Q: A tyrosine on one helix of our target, a macrolide ABC transporter ATP-binding protein, meets all three binding loops of a nanobody.

The target sequence is MIELKGVKKIYQMDHVKVAALRGIDLKIEEGEYVAIMGPSGSGKSTLMHIIGCLDRPTEGLYIFRNTPVHELTEEKLAEIRRDRVGFVFQNFNLLPRITARENVELPMIYKGIKAKERHQRAVELLRKVGLGARVNHKPTELSGGERQRVAIARALANEPDIILADEPTGNLDTKTEEEILKIFDQLWDEGKTIIVVTHDPEVAAHAKRIIHIRDGKIVD

The starting nanobody is ELQLVESGGGLVQAGGSLTVSCAASGRISDYRDVGWSRQAPGKERELVAGIFINGILYYADSVKGRFTISRDNAKNTLYLQMNSLKPEDTAMYYCAAAFGGLGYALFSGIGAYWGQGTQVTVSG

Predicted starting complex, target first:
């Protein structure tokens, strides 16, 4: 599904180049549950952004389902993000002035799905994550755990090829963290491909494969 | 390729008002998400205001009730009206536009087109 060969990412910052990734070789198959672990500043978020088509490599090859992502225009990258990638962020990134259902509908609106179909699917997805009674609540009326459940439902909206989660429990207490990780376990049991970026060993332990990154390189 | 040029920044006293604007080289209406981010020295970039698909508005809590984002598609221009300015609003203000369509390009700052920024300085 995902293949990286010699991937580097170099940022120009003022008068200094920063090599966030220094040559990544990585292959992830469909149906895997992978954790990318590393300390702050290791390059794990940069790697996530490249995998998620939010950014492109400076050097190297990235093939996503036979598409050479490293060669795409920004417009084509945006189409892959819309159609193939579901994101779950530590800070949720929900729009606070619209309801949970409307937040889940957003990816489908951008994809051009008709209103009746997207309403029905959004309600179905919210029930799936245990929020059937809260479809009309706004994020400001929801707990952190409930906001993350909305974000997971939103990530599923366009039936993506991968679910890509960045520190998905980093703002949650231990009990709520366990509930969120259980949802990821269930999605993996259903055949979803899951990639979690984290520094927390307990989060990483839910994955079936752990990849360690330090100083922009995969390490043993 | 979209080019974005911010203008209207400057020095203003606390409690004052300022409007910054962003001129686009192409049709800004072709971009589904548009917004304003700011970055103060030593701080992370923050999305302060956005217009998303179907006209859905976003404002950061730090500016809610004080800032108003708008766009004029006929003029290819995005605006940020800033009222009741505080010294903590001092930052470089960047215009952003994205094809991406899910909103998180503006939140993350990745996968969006950016301008070079305009400096807003609020003196106490």
């Amino acid at each position: 599904m995902i293949e990286l060969k010699g991937v580097k990412k170099i940022y120009q910052m003022d008068h200094v180049k920063v090599a966030a990734l220094r040559g990544i070789d990585l292959k992830i198959e469909e149906g895997e549950y992978v954790a990318i672990m590393g300390p702050s500043g290791s390059g794990k978020s940069t790697l996530m952004h490249i995998i998620g088509c939010l950014d492109r490599p400076t050097e190297g090859l990235y093939i996503f389902r036979n598409t050479p992502v490293h060669e795409l225009t920004e417009e084509k990258l945006a189409e892959i993000r819309r159609d193939r990638v579901g994101f779950v962020f530590q800070n949720f990134n929900l729009l606070p002035r619209i309801t949970a259902r409307e937040n889940v509908e957003l990816p489908m609106i951008y994809k051009g799905i008709k209103a009746k179909e997207r309403h029905q699917r959004a309600v179905e997805l919210l029930r799936k994550v245990g929020l059937g009674a809260r479809v009309n609540h706004k994020p400001t009326e929801l707990s952190g755990g409930e906001r993350q459940r909305v974000a997971i439902a939103r990530a599923l909206a366009n039936e993506p090829d991968i679910i890509l989660a960045d520190e998905p429990t980093g703002n949650l207490d231990t009990k709520t963290e366990e509930e969120i990780l259980k949802i990821f376990d269930q999605l993996w049991d259903e055949g979803k491909t899951i990639i979690v970026v984290t520094h927390d060993p307990e989060v990483a332990a839910h994955a079936k494969r752990i990849i360690h990154i330090r100083d922009g390189k995969i390490v043993d | 390729e979209l080019q974005l040029v911010e203008s209207g920044g400057g020095l203003v006293q606390a409690g004052g008002s300022l409007t910054v604007s962003c001129a686009a080289s192409g049709r800004i209406s072709d971009y589904r998400d548009v917004g304003w981010s700011r970055q103060a020295p030593g701080k992370e970039r923050e999305l302060v205001a956005g217009i998303f698909i179907n006209g859905i508005l976003y404002y950061a809590d730090s500016v809610k009730g004080r800032f108003t984002i708008s766009r004029d598609n006929a003029k290819n221009t995005l605006y940020l009206q800033m009222n009741s300015l505080k010294p903590e609003d001092t930052a470089m203000y960047y215009c952003a536009a994205a094809f991406g369509g899910l909103g998180y390009a503006l939140f993350s700052g990745i996968g969006a087109y950016w301008g070079q920024g305009t400096q807003v300085t609020v003196s106490g």

How do they fit together?

A: The structures are modeled, so every binding effect here is a prediction rather than a measurement. Numbering runs sequentially along each chain, with no antibody scheme. That tyrosine is target Tyr110, touched by binder Arg32 and Asp33 in CDR1, Ile53 in CDR2 and Leu102 in CDR3. CDR2 also lies along the target loop around Pro96, while CDR3 reaches target Leu54, Phe87 and Phe89.

Q: Does a mutant with binder Asp33 to Arg and Ile110 to Val bind more tightly than the starting design?

A: No, far less tightly, by prediction. Asp33 hydrogen-bonds to target Tyr110, and binder Ile110 rests against target His49, Leu54 and Asp55. The mutant cannot be placed reliably, and neither mutation can be blamed alone.

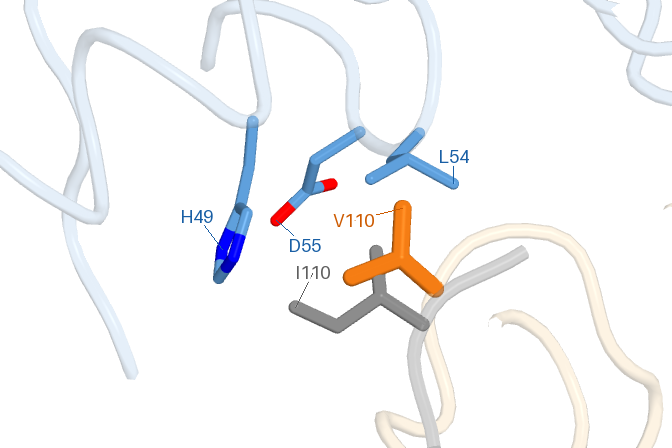
Binder Ile110 to Val, overlaid on the earlier pose, with the old side chain gray, the new one orange, and target His49, Leu54 and Asp55 blue. Each close-up shows one of several predicted models, with close polar atoms joined by dashes; the text follows the consensus of the predictions, so the two can differ.

Q: What is binder Arg32 to Phe likely to do to binding?

A: Likely diminish it. Arginine lies against target Tyr110 and hydrogen-bonds to its backbone. A phenyl ring cannot make that bond, but the mutant's pose is too uncertain to establish the cause.

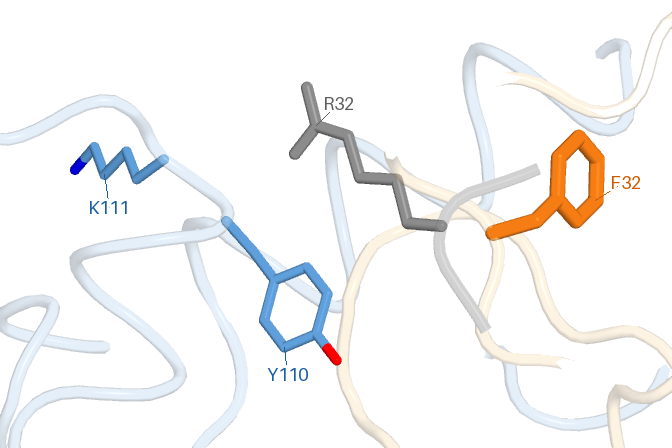
Binder Arg32 to Phe beside target Tyr110 and Lys111.

Q: Would Arg32 to Val leave the nanobody binding any differently?

A: Yes, more weakly, the prediction says, again without a dependable pose. Two hydrophobic replacements fare poorly, suggesting that this position prefers a polar side chain.

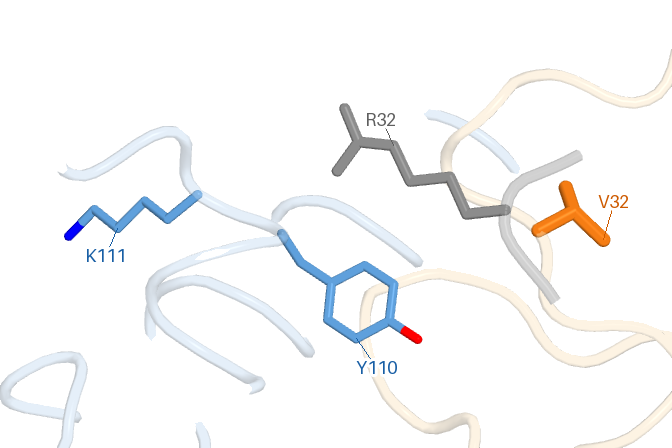
Binder Arg32 to Val beside target Tyr110 and Lys111.

Q: Where does binder Asp33 to Trp with Gly101 to Trp land relative to the best design so far?

A: Far below it in predicted binding. Asp33 bonds to target Tyr110, which Gly101 in CDR3 only grazes. Two bulky rings may crowd this area, though no trustworthy pose shows it.

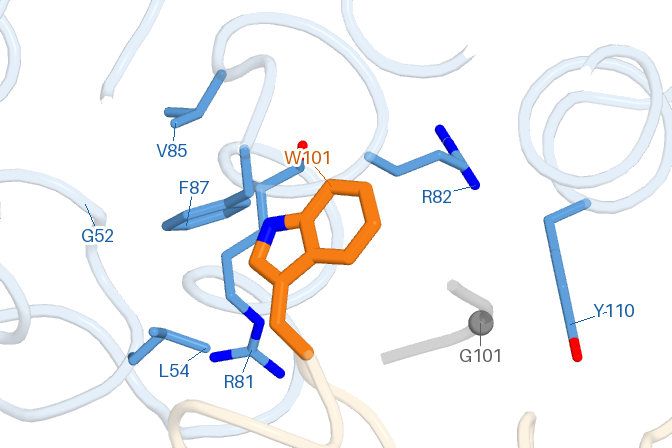
Binder Gly101 to Trp, overlaid on the earlier pose, among target Leu54, Arg81, Arg82, Phe87 and Tyr110.

Q: Give a verdict on binder Phe52 to Ile with Gly101 to Phe: tighter, looser or the same?

A: Much looser, as computed. Both original residues brush target Tyr110, and Phe52 also skims target Leu95. Such light contacts don't explain the drop, and the mutant's placement is unresolved.

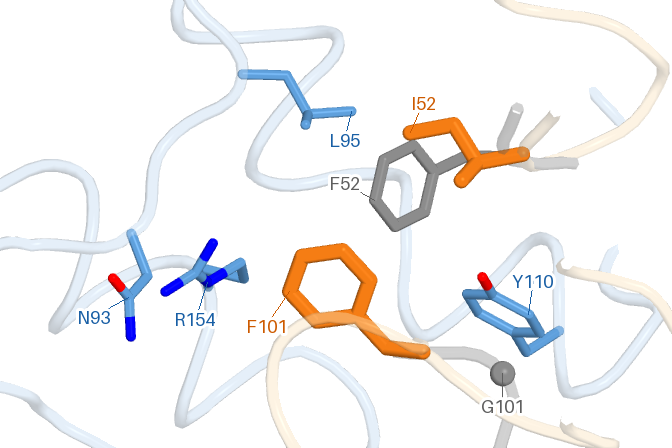
Binder Gly101 to Phe and Phe52 to Ile near target Asn93, Leu95, Tyr110 and Arg154.

Q: Does the nanobody bind more tightly with Ser108 to Glu?

A: Yes, it is predicted to. This CDR3 serine has no lasting target contact, whereas glutamate lies against target Phe89 and hydrogen-bonds to target Asn93. Its extra length plausibly bridges a gap. This becomes the best design so far.

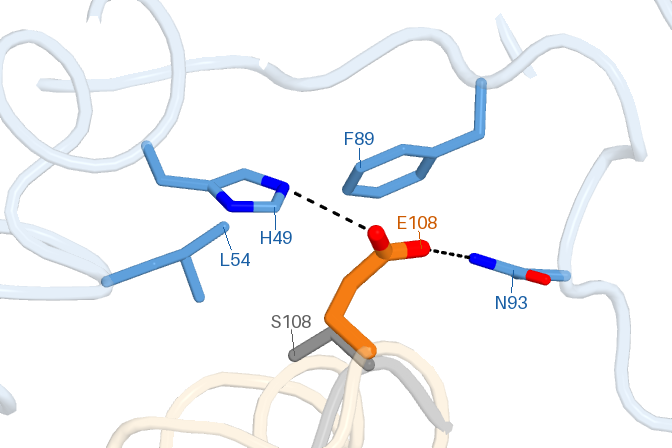
Binder Ser108 to Glu among target His49, Leu54, Phe89 and Asn93.

Q: What is adding binder Asn54 to Phe and Ile110 to Val likely to do?

A: Likely nothing. In CDR2, phenylalanine settles against target Ile109, which asparagine hardly reaches. Valine keeps target His49 and Leu54 and adds Asp55. The extra contact brings no clear predicted benefit, so neither is kept.

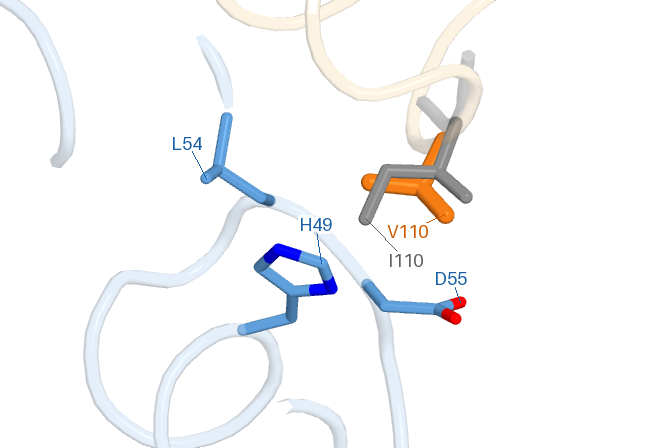
Binder Ile110 to Val beside target His49, Leu54 and Asp55.

Q: Would binder Tyr59 to Glu with Leu102 to Gly change binding?

A: Yes, it is expected to be stronger. Tyr59 in CDR2 scarcely meets target Arg97, but glutamate forms a salt bridge with it. Glycine gives up leucine's packing against target Pro107 and Tyr110, leaving a faint touch on the tyrosine. The charge pair may outweigh that loss, or glycine may relax the loop. Both carry forward alongside Glu108.

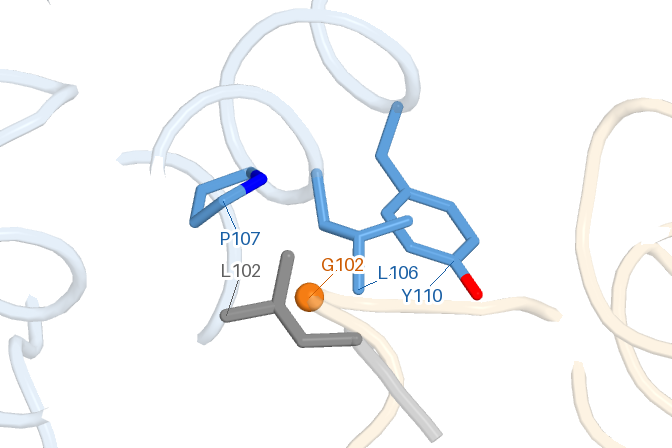
Binder Leu102 to Gly near target Leu106, Pro107 and Tyr110.

Q: Where does binder Arg32 to Phe with Asn54 to Val land?

A: Below the best design so far, in the predictions. Phe32 loses arginine's hydrogen bond and packing with target Tyr110, while position 54 still only grazes target Ile109. That fits the result for Phe32 alone, though valine may contribute.

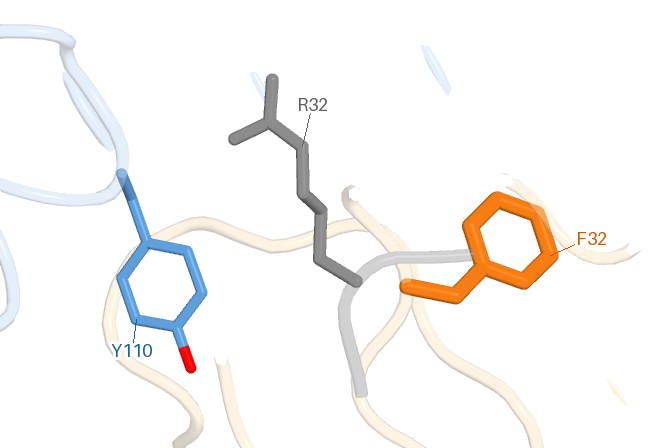
Binder Arg32 to Phe with target Tyr110.

Q: Tighter, looser or the same for binder Phe52 to Trp with Gly111 to Trp?

A: About the same, as modeled. Either ring at 52 rests on target Leu95, but Trp111 loses glycine's backbone hydrogen bond to target Leu54. The pose shifts, and binder Ile56, Tyr58 and Phe107 lose contacts along the target loop from Asn93 to Ile98. Perhaps in compensation, CDR3 gains hydrogen bonds to target Arg154 and the backbone of target Phe87. Neither mutation is kept.

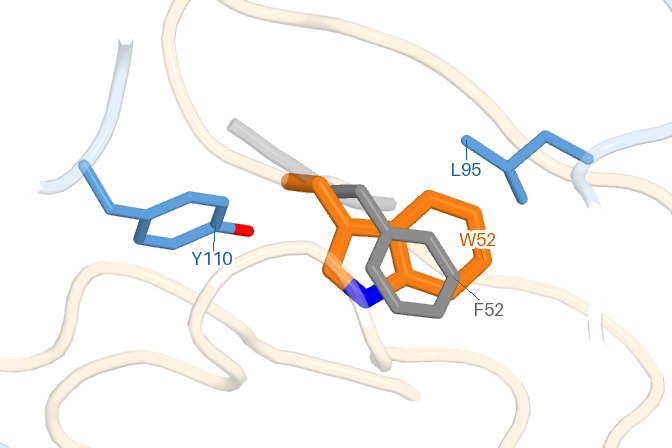
Binder Phe52 to Trp near target Leu95 and Tyr110.

Q: Does the nanobody bind more tightly with Ile53 to Phe?

A: No, predicted binding is far weaker. Both side chains sit against target Ile109 and Tyr110, but binder Ile56 loses target Ile98. The larger ring may nudge CDR2 out of place, though the contacts hardly account for so large a fall.

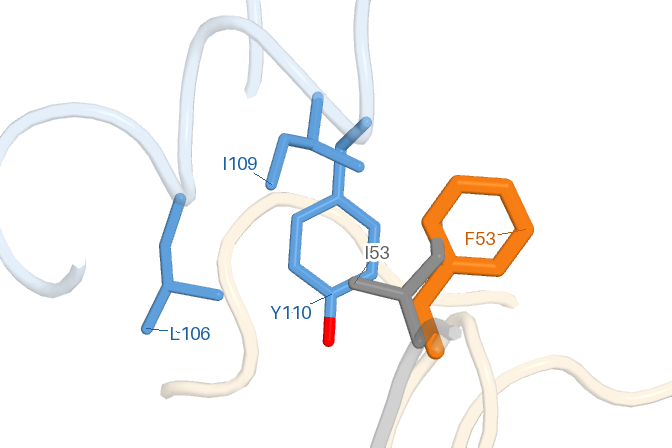
Binder Ile53 to Phe beside target Leu106, Ile109 and Tyr110.

Q: What are binder Arg32 to Glu and Asp33 to Asn likely to do to binding?

A: Likely diminish it. Glu32 still touches target Tyr110 but lacks the bond to its backbone, while Asn33 preserves aspartate's hydrogen bond and packing. The lost bond or either change in charge could be responsible.

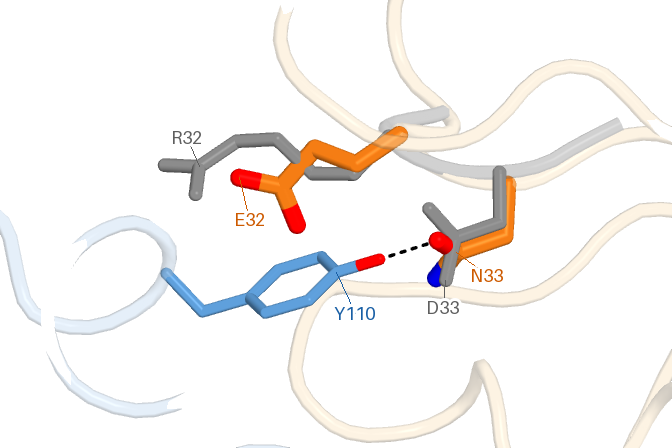
Binder Asp33 to Asn and Arg32 to Glu with target Tyr110.

Q: Would binder Phe99 to Arg make any difference?

A: Yes, computed binding weakens. This CDR3 ring lies across target Glu74 and Glu75 on a helix. Arginine keeps only Glu75 and forms no salt bridge, although binder Ile56 gains target Leu95. A broad ring seems to suit this surface better than an opposite charge.

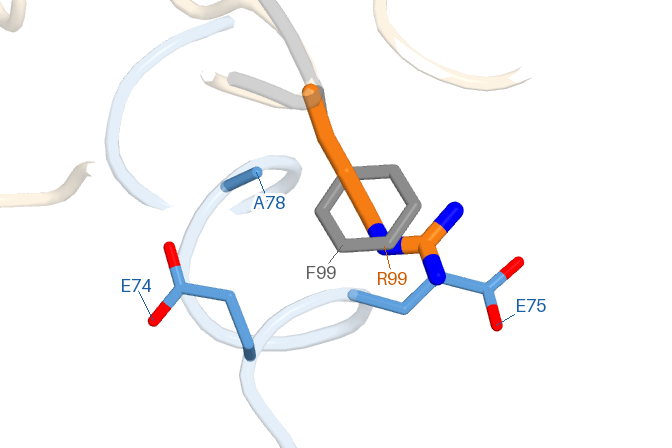
Binder Phe99 to Arg near target Glu74, Glu75 and Ala78.

Q: Where does binder Arg32 to Asp with Ile110 to Val land?

A: Above the best design so far, by prediction, and both carry forward. Asp32 stays against target Tyr110 without arginine's hydrogen bond, so that bond appears dispensable. Val110 adds target Asp55 to His49 and Leu54, and binder Ile56 picks up target Leu95. Neither mutation is seen alone, so the credit belongs to the pair.

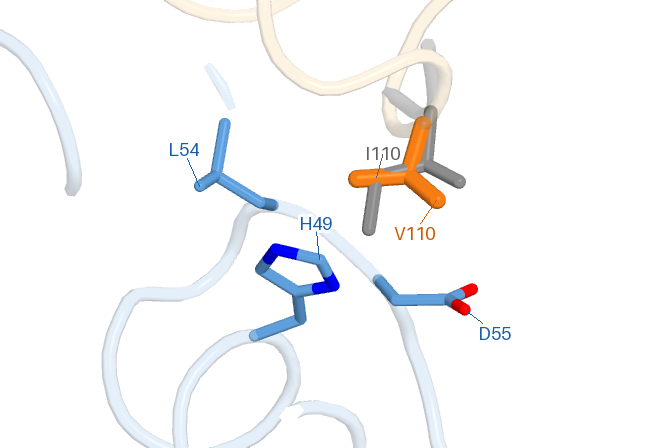
Binder Ile110 to Val with target His49, Leu54 and Asp55.

Q: What's the verdict on returning binder Glu108 to Ser?

A: About the same predicted binding, so Glu108 stays. Serine retains target Leu54 but loses Phe89 and the hydrogen bonds to His49 and Asn93. Glutamate now sits near target Asp166, and that repulsion may offset its bonds in this design.

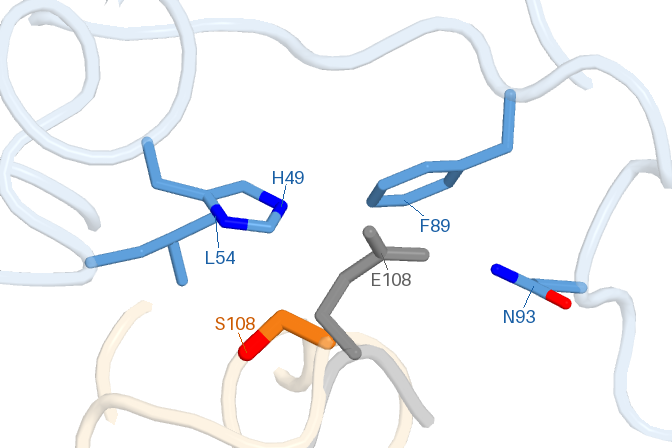
Binder Glu108 to Ser among target His49, Leu54, Phe89 and Asn93.

Q: Does the nanobody bind more tightly with Phe107 to Asp?

A: No, far less tightly in the model. The ring lies against target Asn93 and Leu95, whereas aspartate meets target Met13 in a shifted pose. Binder Ile56 and Tyr58 lose target Leu95, and Ile56 also loses target Ile98. A charge is probably unwelcome in this hydrophobic cluster.

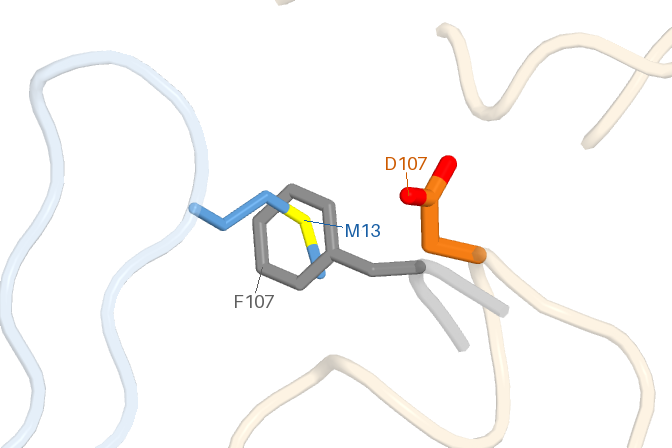
Binder Phe107 to Asp near target Met13, with the old binder overlaid on the new pose.

Q: Which design is best overall?

A: The one with Arg32 to Asp, Tyr59 to Glu, Leu102 to Gly, Ser108 to Glu and Ile110 to Val. It is predicted to bind far better than the start, with a confidently modeled interface.

Its sequence is ELQLVESGGGLVQAGGSLTVSCAASGRISDYDDVGWSRQAPGKERELVAGIFINGILYEADSVKGRFTISRDNAKNTLYLQMNSLKPEDTAMYYCAAAFGGGGYALFEGVGAYWGQGTQVTVSG

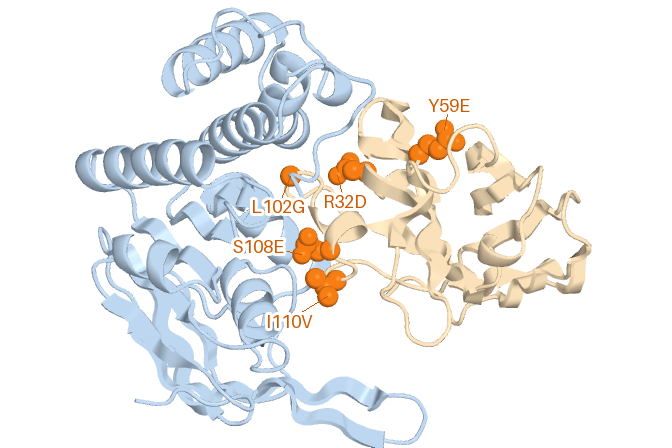
The final complex, with the target pale blue, the binder pale orange and side chains that differ from the start as orange spheres.

Q: What does this target want from a binder?

A: The predictions favor hydrophobic cover for target Leu95, from binder Phe52, Ile56, Tyr58 and Phe107. Binder Phe99 supplies a ring for the helix at target Glu75, and binder Tyr104 one for target Phe87 and Phe89. Around target Tyr110, they favor isoleucine at 53 and aspartates at 32 and 33, with Asp32 supported only alongside Val110. Glutamate at 59, accompanied by Gly102, pairs with target Arg97, while glutamate at 108 helps in one context and is roughly neutral in another.

They disfavor hydrophobic residues at 32, phenylalanine at 53, arginine at 99 and aspartate at 107. Bulky residues at 33 and 101 also look risky, although that evidence comes only from paired mutations.